Student: The target is a glutaredoxin from Gammaproteobacteria: MTGSAKVTVYTSAFCPYCIWAKRLLAEKPNIELNEIRIDQEPAQADIMVERSGGRMTVPQIFIGELHIGGYDDMAALDRDGRLDPILKESAEADG

The starting nanobody, numbered sequentially along its chain, is: EVQLVESGGGVVQPGGSLRLSCVASRILSSGSIMAWYRQTPGNQRDWLATIASERRKEYADSVKGRFTVSRDNAKNTVYLQMNSLRPEDTALYYCRDFFGIYWGQGTLVTVSS

Backbone model:
Amino acid sequence: MTGSAKVTVYTSAFCPYCIWAKRLLAEKPNIELNEIRIDQEPAQADIMVERSGGRMTVPQIFIGELHIGGYDDMAALDRDGRLDPILKESAEADG
Amino acid sequence: EVQLVESGGGVVQPGGSLRLSCVASRILSSGSIMAWYRQTPGNQRDWLATIASERRKEYADSVKGRFTVSRDNAKNTVYLQMNSLRPEDTALYYCRDFFGIYWGQGTLVTVSS
């Protein structure tokens, strides 16, 4: 059995880049997606800022404990062919 | 540093209405996203509504259809119109810039017969 990459995405309502981030991730195999709506859970906004080293924007994407950044950062990794190896490594470590 | 001041709370009978105000100490940008919450003793704050613009609003299921959030950027103010109030709406009501780290004192709403 193959494990899943645990991906956390911090999002809010009315966030086009959050929608785009989730769509990109939905096309990847073996992902366990955990969406955290920081507008609904304001304590999680504080955690996002701490985990991201001070980023105050959504989305913020984490694969396991690794901070990927926002949508643009993840999309760049995907265009460069670097996102899939990161997801695979995370899934194998979990499994 | 943004300071937020909630007002408009009071005592009303079931079925009544109140309009809460949240005044920001700095100009609210058109890109800011504001939210309303409420809290009862011993519980965490519950999310009620988020507003980005007059065309972009979202509500918790528990208040959908009864509460309306709005904003007036010229007055640096966000409003929560509460209609058809129920005893379970009794709480301390807060607004927040949801990226901000500050909570105000809140405004108390009591719904009782």
């Amino acid at each position: 059995m193959t494990g899943s990459a645990k991906v956390t995405v911090y999002t809010s309502a009315f966030c086009p880049y959050c929608i785009w981030a989730k769509r990109l991730l939905a096309e990847k195999p073996n992902i366990e997606l955990n969406e955290i709506r920081i507008d609904q859970e304001p304590a999680q906004a504080d955690i996002m800022v701490e985990r991201s080293g001070g980023r105050m924007t959504v989305p913020q994407i984490f694969i396991g404990e690794l901070h990927i950044g926002g949508y643009d950062d993840m999309a760049a990794l995907d265009r460069d062919g670097r996102l899939d190896p990161i997801l695979k490594e995370s899934a194998e470590a979990d499994g | 540093e943004v300071q937020l001041v909630e007002s408009g709370g009071g005592v009303v009978q079931p079925g009544g209405s109140l309009r809460l105000s949240c005044v920001a100490s700095r100009i609210l940008s058109s890109g800011s996203i504001m939210a309303w919450y409420r809290q009862t003793p011993g519980n965490q704050r519950d999310w009620l509504a988020t507003i980005a613009s007059e065309r972009r609003k979202e509500y918790a299921d528990s208040v959908k259809g009864r509460f309306t959030v709005s904003r007036d950027n010229a007055k640096n103010t966000v409003y929560l119109q509460m209609n058809s109030l129920r005893p379970e709406d009794t709480a301390l009501y807060y607004c927040r810039d949801f990226f901000g780290i500050y909570w105000g004192q809140g405004t108390l709403v009591t719904v009782s017969s």

Tutor: All structures and binding effects here are computed rather than measured, and could be mistaken.

Student: The first trial is A52N's CDR2 position together with two in CDR3: A52->N/F98->I/I101->L. Binder A52 packs on target F14, F98 on target S12, I38 and D39, and I101 grazes target D46. Does this weaken binding?

Tutor: No, it is predicted to strengthen it greatly, and this becomes the parent sequence. N52 still meets F14, I98 keeps only D39, and L101 grazes D46, while binder E58 loses its packing on F14. These contacts don't explain the gain, and no single edit can take the credit.

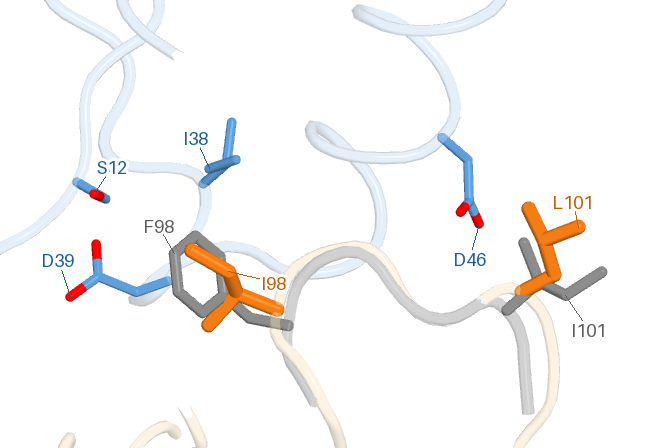
F98->I and I101->L near target S12, I38, D39 and D46, with old side chains gray, new ones orange and target residues blue. Each close-up shows one of several predicted models, with close polar atoms joined by dashes; the text follows the consensus of the predictions, so the two can differ.

Student: In CDR3, F99 lies against target I38, M48, M56, T57 and V58. How does F99->H alter the interaction?

Tutor: The predicted interaction is essentially unaltered, so the parent sequence stays. H99 trades that packing for a hydrogen bond to the backbone of target M56, and binder I33 settles against target F14. The new contacts may offset the lost ones.

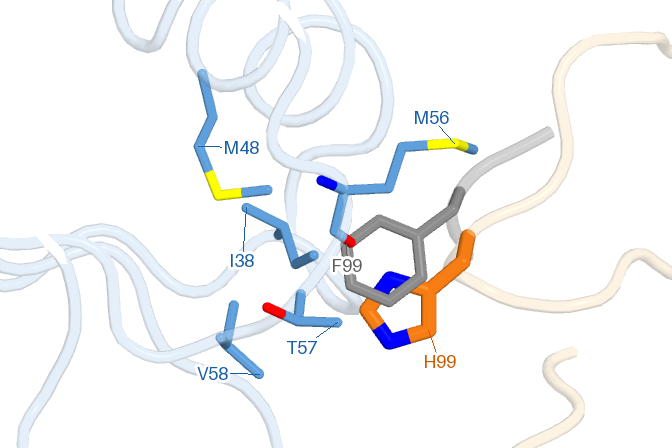
F99->H with target I38, M48, M56, T57 and V58.

Student: Is R56->K/F99->A/L101->F a neutral change? CDR2's R56 rests on target F14, F99 covers the patch around target M48, and L101 brushes target D46.

Tutor: No, it's predicted to be highly detrimental, with no reliable binding pose. Alanine probably leaves that largely hydrophobic patch uncovered, though the other edits may contribute.

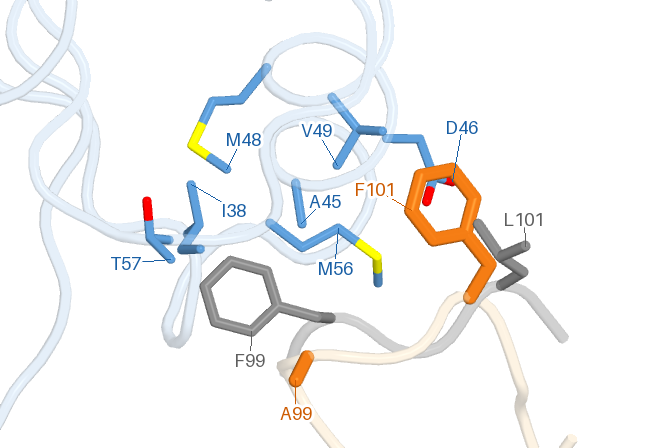
F99->A and L101->F laid onto the earlier pose, near target I38, D46, M48 and M56.

Student: I51, in CDR2, only skims target F14. Would I51->F be a gain or a loss?

Tutor: A predicted gain, and it joins the parent sequence. F51 also just skims F14, so direct contact offers no explanation. The larger ring might support the shape of CDR2.

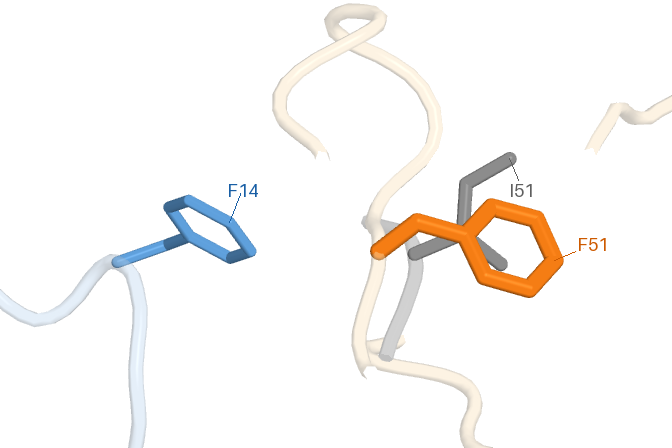
I51->F beside target F14.

Student: CDR1's I33 lightly touches target S12, A13 and F14. Does I33->G weaken binding?

Tutor: Yes, sharply, in the prediction. G33 keeps only a faint contact with F14. Glycine removes the side chain and loosens the backbone, so I33 may provide more support than its light contacts suggest.

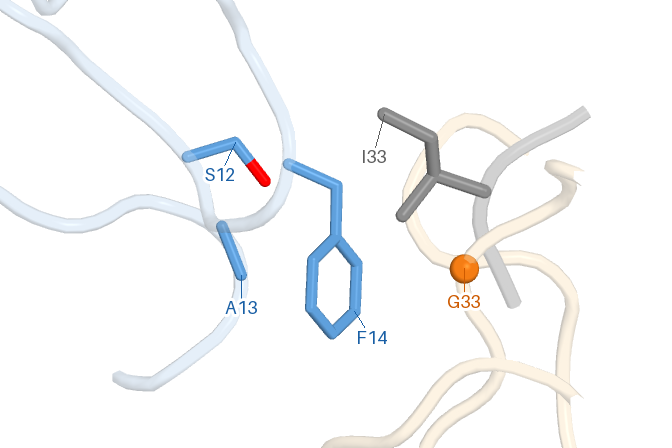
I33->G with target S12, A13 and F14.

Student: What does T50->Y/R96->Y/F99->H do to the interaction? CDR2's T50 packs on target A13, F14 and D39 and hydrogen-bonds to D39. CDR3's R96 grazes target P42, and F99 covers its patch.

Tutor: The predicted interaction is greatly diminished, and no convincing pose emerges. Tyrosine may be too bulky for the threonine's place, but this trial cannot separate the edits.

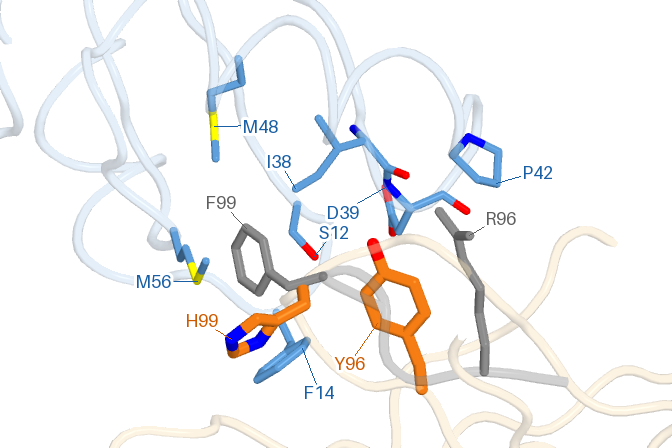
F99->H and R96->Y near target I38, D39, P42 and M48.

Student: Is R56->E neutral? It reverses the charge of a binder residue resting on target F14.

Tutor: Yes, about neutral as modelled, and the parent sequence keeps R56. E56 packs on F14 too, suggesting that this contact relies on the side chain's carbon stem more than its charge.

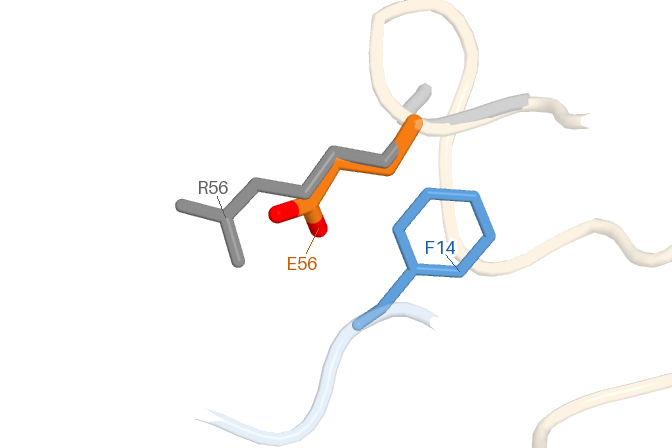
R56->E beside target F14.

Student: Would I33->F/F51->N/R56->K be a gain or a loss? Binder I33 brushes target S12, A13 and F14, F51 skims F14, and R56 packs on it.

Tutor: A large predicted loss, without a dependable pose. Everything changed lies around F14, so added bulk at 33 or a lost ring at 51 could upset the fit there. Lysine cannot be cleared either.

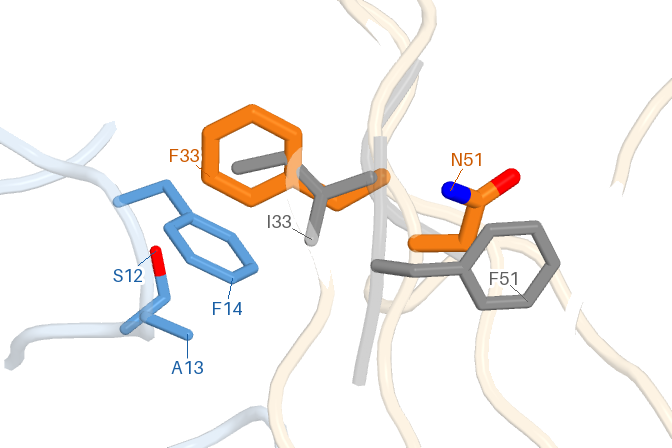
I33->F and F51->N with target S12, A13 and F14.

Student: Does T50->S/R56->L/I98->T weaken binding? Binder T50 contacts target A13, F14 and D39, R56 contacts F14, and I98 contacts D39.

Tutor: Yes, it is predicted to. S50 retains F14 and the hydrogen bond to D39 but stops packing on A13 and D39. L56 stays on F14, and T98 adds target I38. Elsewhere, binder I33 gains F14 and F99 loses target V58. Threonine's methyl group at 50 may matter, though it isn't tested alone.

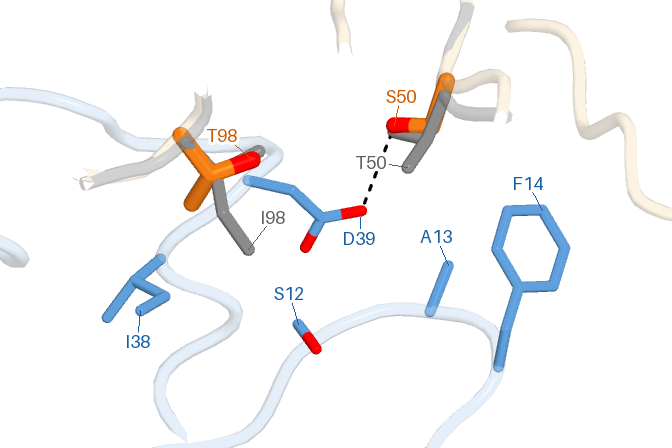
T50->S and I98->T near target A13, F14, I38 and D39.

Student: How does R56->E/F99->H change the interaction? The old binder residues sit on target F14 and the M48 patch, respectively.

Tutor: It is greatly diminished in the prediction, with no trustworthy pose. Each edit was about neutral alone, although F99->H was tried before I51->F came in. Tolerated edits need not be tolerated together, perhaps because each leaves less margin for the other.

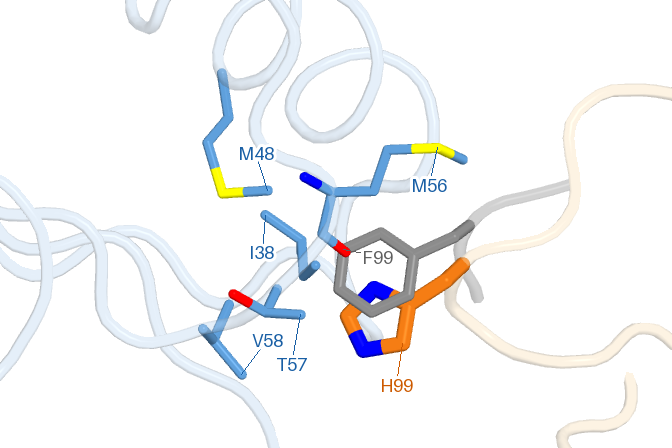
F99->H against target I38, M48, M56, T57 and V58.

Student: Is F51->L/R56->K neutral? Binder F51 skims target F14, and R56 leans on it.

Tutor: No, it's computed to be very detrimental, and the pose is uncertain. Both edits look conservative, but leucine may not replace the ring's support. Every variant with K56 has fared badly, though always alongside other edits.

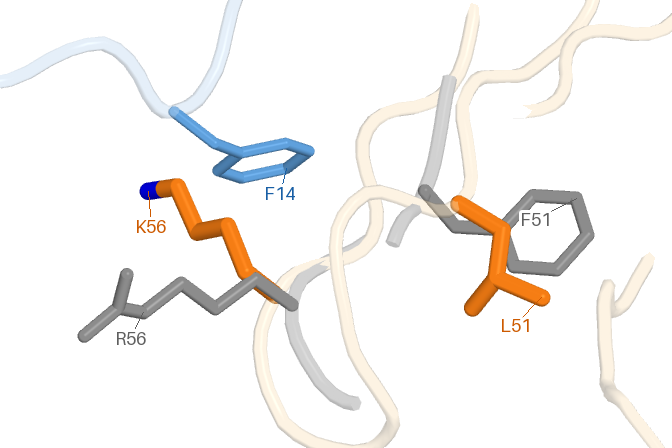
R56->K and F51->L laid onto the earlier pose beside target F14.

Student: Would R56->E/K57->A be a gain or a loss? In CDR2, R56 packs on target F14, while K57 hardly reaches it.

Tutor: A predicted gain, and both enter the parent sequence. E56 and A57 make much the same contacts as before. Since R56->E alone was neutral, K57->A seems to make the difference, by itself or with E56. Less positive charge near target R37 might help.

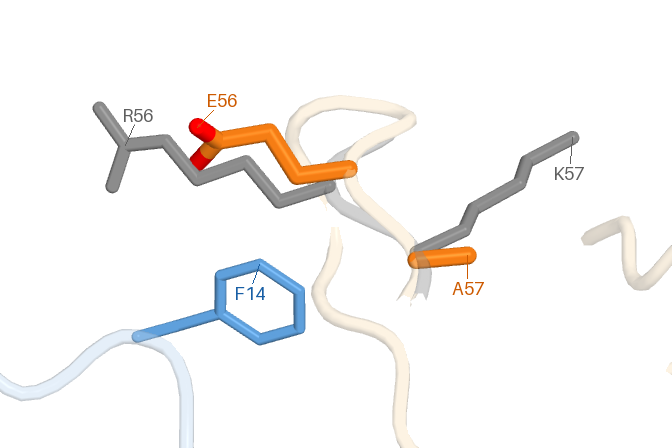
R56->E and K57->A beside target F14.

Student: Does F99->H/G100->T weaken binding? F99 covers the target's M48 patch, and its CDR3 neighbour G100 has no lasting target contact.

Tutor: Yes, the prediction is far poorer and yields no reliable pose. Histidine may cover the patch less well, or threonine may restrict the loop.

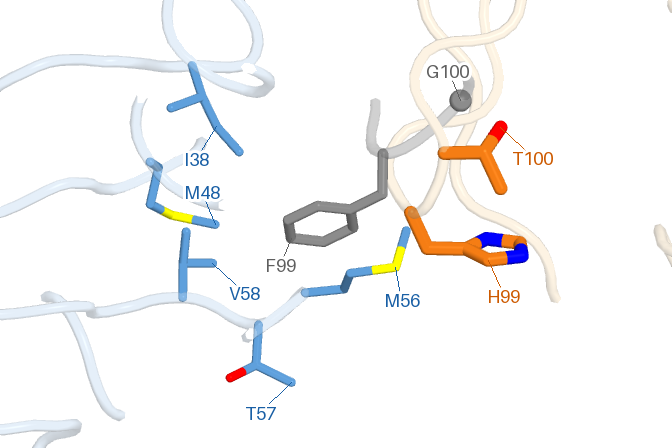
F99->H and G100->T laid onto the earlier pose, with target I38, M48, M56, T57 and V58.

Student: What is the effect of R55->G/G100->T? Neither binder position, in CDR2 and CDR3 respectively, touches the target consistently.

Tutor: It leaves the predicted interaction about the same, and the parent sequence stands. Neither new residue makes steady contact. T100 is tolerated here, which points toward H99 as the previous trial's problem.

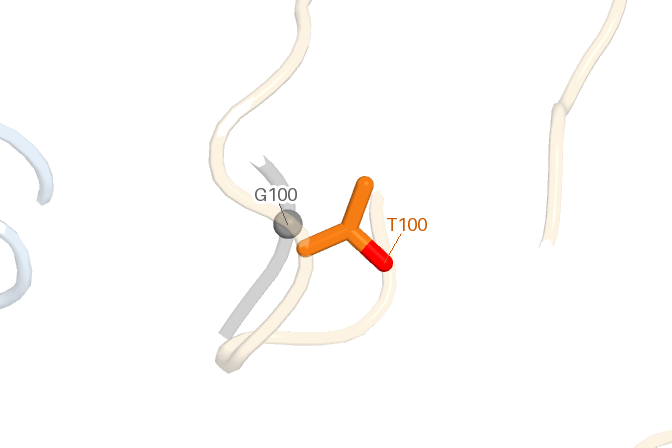
G100->T, with no target residue near enough to draw.

Student: Is G31->N/F99->H neutral? CDR1's G31 has no steady target contact, and F99 sits on its usual patch.

Tutor: No, it's strongly detrimental as modelled. The pose shifts, N31 makes no steady contact, and H99 only brushes target S12, M56, T57 and V58, while binder L101 moves onto M56. Histidine, despite its earlier neutral result, seems a fragile substitute for phenylalanine.

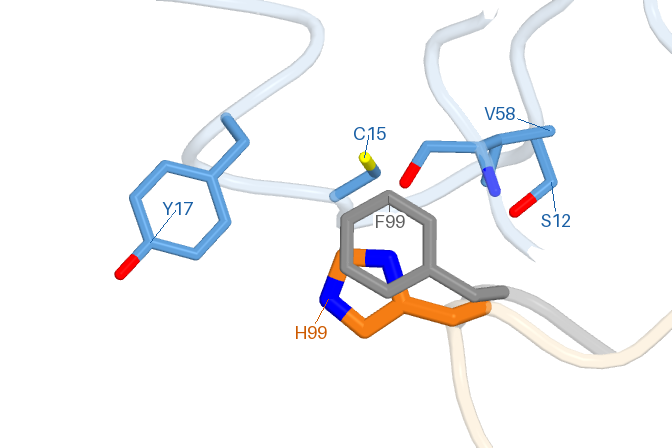
F99->H with the old binder laid onto the new pose, near target S12, C15, Y17 and V58.

Student: Would F51->I/E56->R/G100->D be a gain or a loss? Binder F51 skims target F14, E56 packs on it, and G100 stays clear of the target.

Tutor: A predicted loss. I51 and R56 meet F14 much as their predecessors did, D100 makes no steady contact, and binder L101 now packs on target D46. Undoing the helpful I51->F is a plausible cause, though not an isolated one.

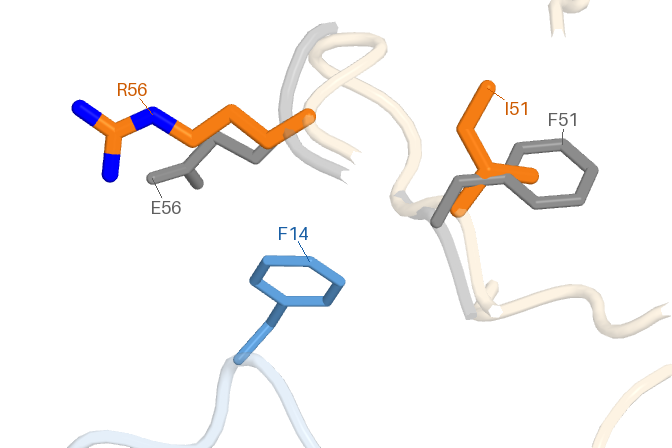
E56->R and F51->I beside target F14.

Student: Does F51->Y/N52->D weaken binding? Binder F51 grazes target F14, and N52 lies against it.

Tutor: Yes, according to the prediction. Y51 and D52 keep those contacts, but binder R55 replaces E56 on F14. The added hydroxyl or negative charge may rearrange CDR2.

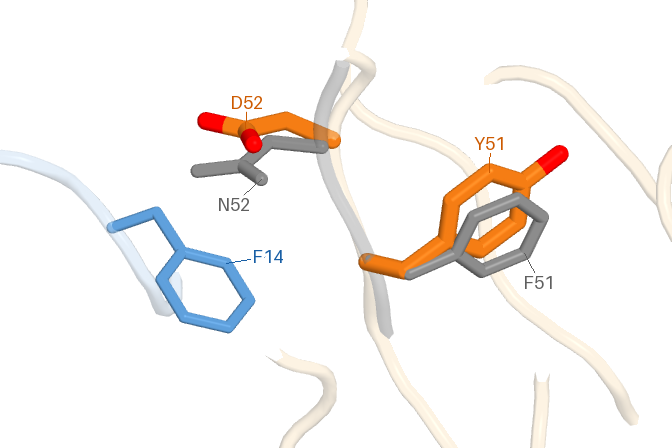
N52->D and F51->Y beside target F14.

Student: How does E56->Q/F99->P/G100->N alter the interaction? Binder E56 rests on target F14, F99 on the M48 patch, and G100 makes no lasting contact.

Tutor: The predicted interaction is severely diminished, with no credible pose. Proline removes the aromatic ring and constrains the backbone, making it the likeliest of the suspects.

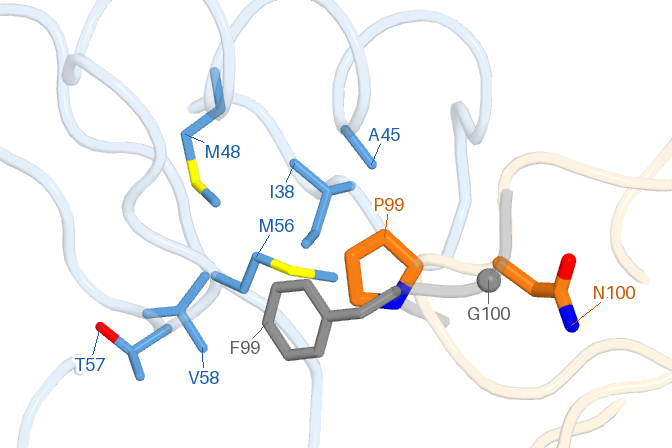
F99->P and G100->N laid onto the earlier pose, near target I38, M48, M56 and V58.

Student: Is F51->V/E56->R/E58->T neutral? Binder F51 skims target F14 and E56 packs on it. CDR2's E58 forms a salt bridge with target R37, while lying near the like-charged D39.

Tutor: No, it's predicted to be very detrimental. V51 loses steady contact, R56 and T58 pack on F14, and binder T50 comes off target A13. The salt bridge is gone, which probably outweighs any relief of repulsion from D39, though losing F51 may also count.

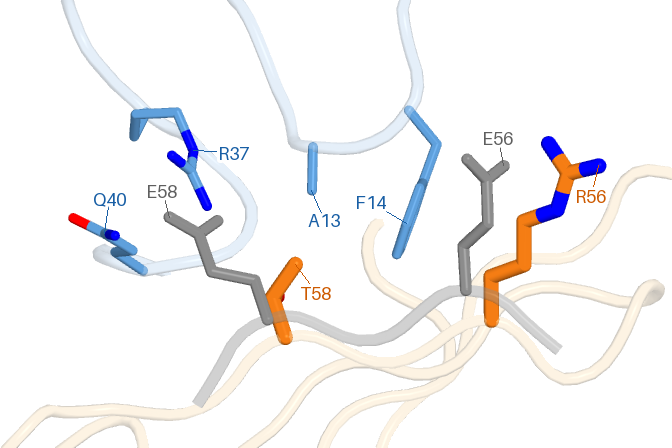
E58->T and E56->R with target A13, F14, R37 and Q40.

Student: Which design is best overall?

Tutor: The parent sequence carrying I51->F/A52->N/R56->E/K57->A/F98->I/I101->L. It is predicted to bind far better than the starting nanobody, with moderate confidence in the interface: EVQLVESGGGVVQPGGSLRLSCVASRILSSGSIMAWYRQTPGNQRDWLATFNSEREAEYADSVKGRFTVSRDNAKNTVYLQMNSLRPEDTALYYCRDIFGLYWGQGTLVTVSS

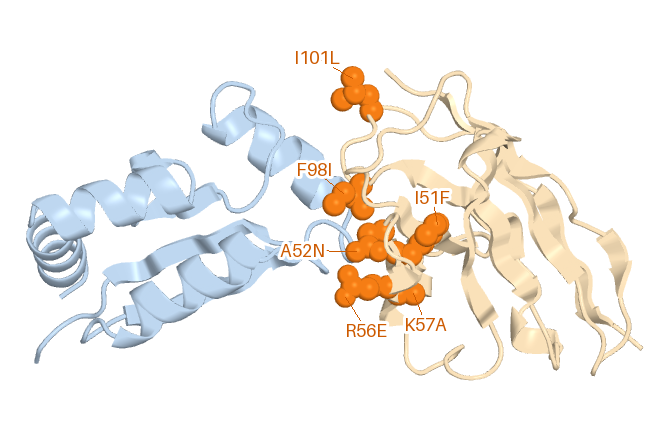
The final complex, with the target pale blue, the binder pale orange and side chains that differ from the start as orange spheres.

Student: So what does this target want from a binder?

Tutor: The predictions favor phenylalanine at binder 99, covering target I38, M48, M56, T57 and V58. Around target F14 they favor T50, which also hydrogen-bonds to target D39, with N52 and a long side chain such as glutamate at 56. An acidic residue at 58 pairs with target R37, and I98 packs on D39. The framework contributes too, though it was never edited: binder Y37 hydrogen-bonds to D39's backbone and joins W103 on target P42, while W47 rests on target Q40.

Lightly touching positions also matter, with the predictions favoring I33, F51 and, alongside E56, A57. They argue against glycine at 33 and, less directly because the edits came in groups, against replacing F51, bulk at 50, lysine at 56, losing E58, and alanine or proline at 99. Histidine at 99 holds up alone but fares badly in every combination tried.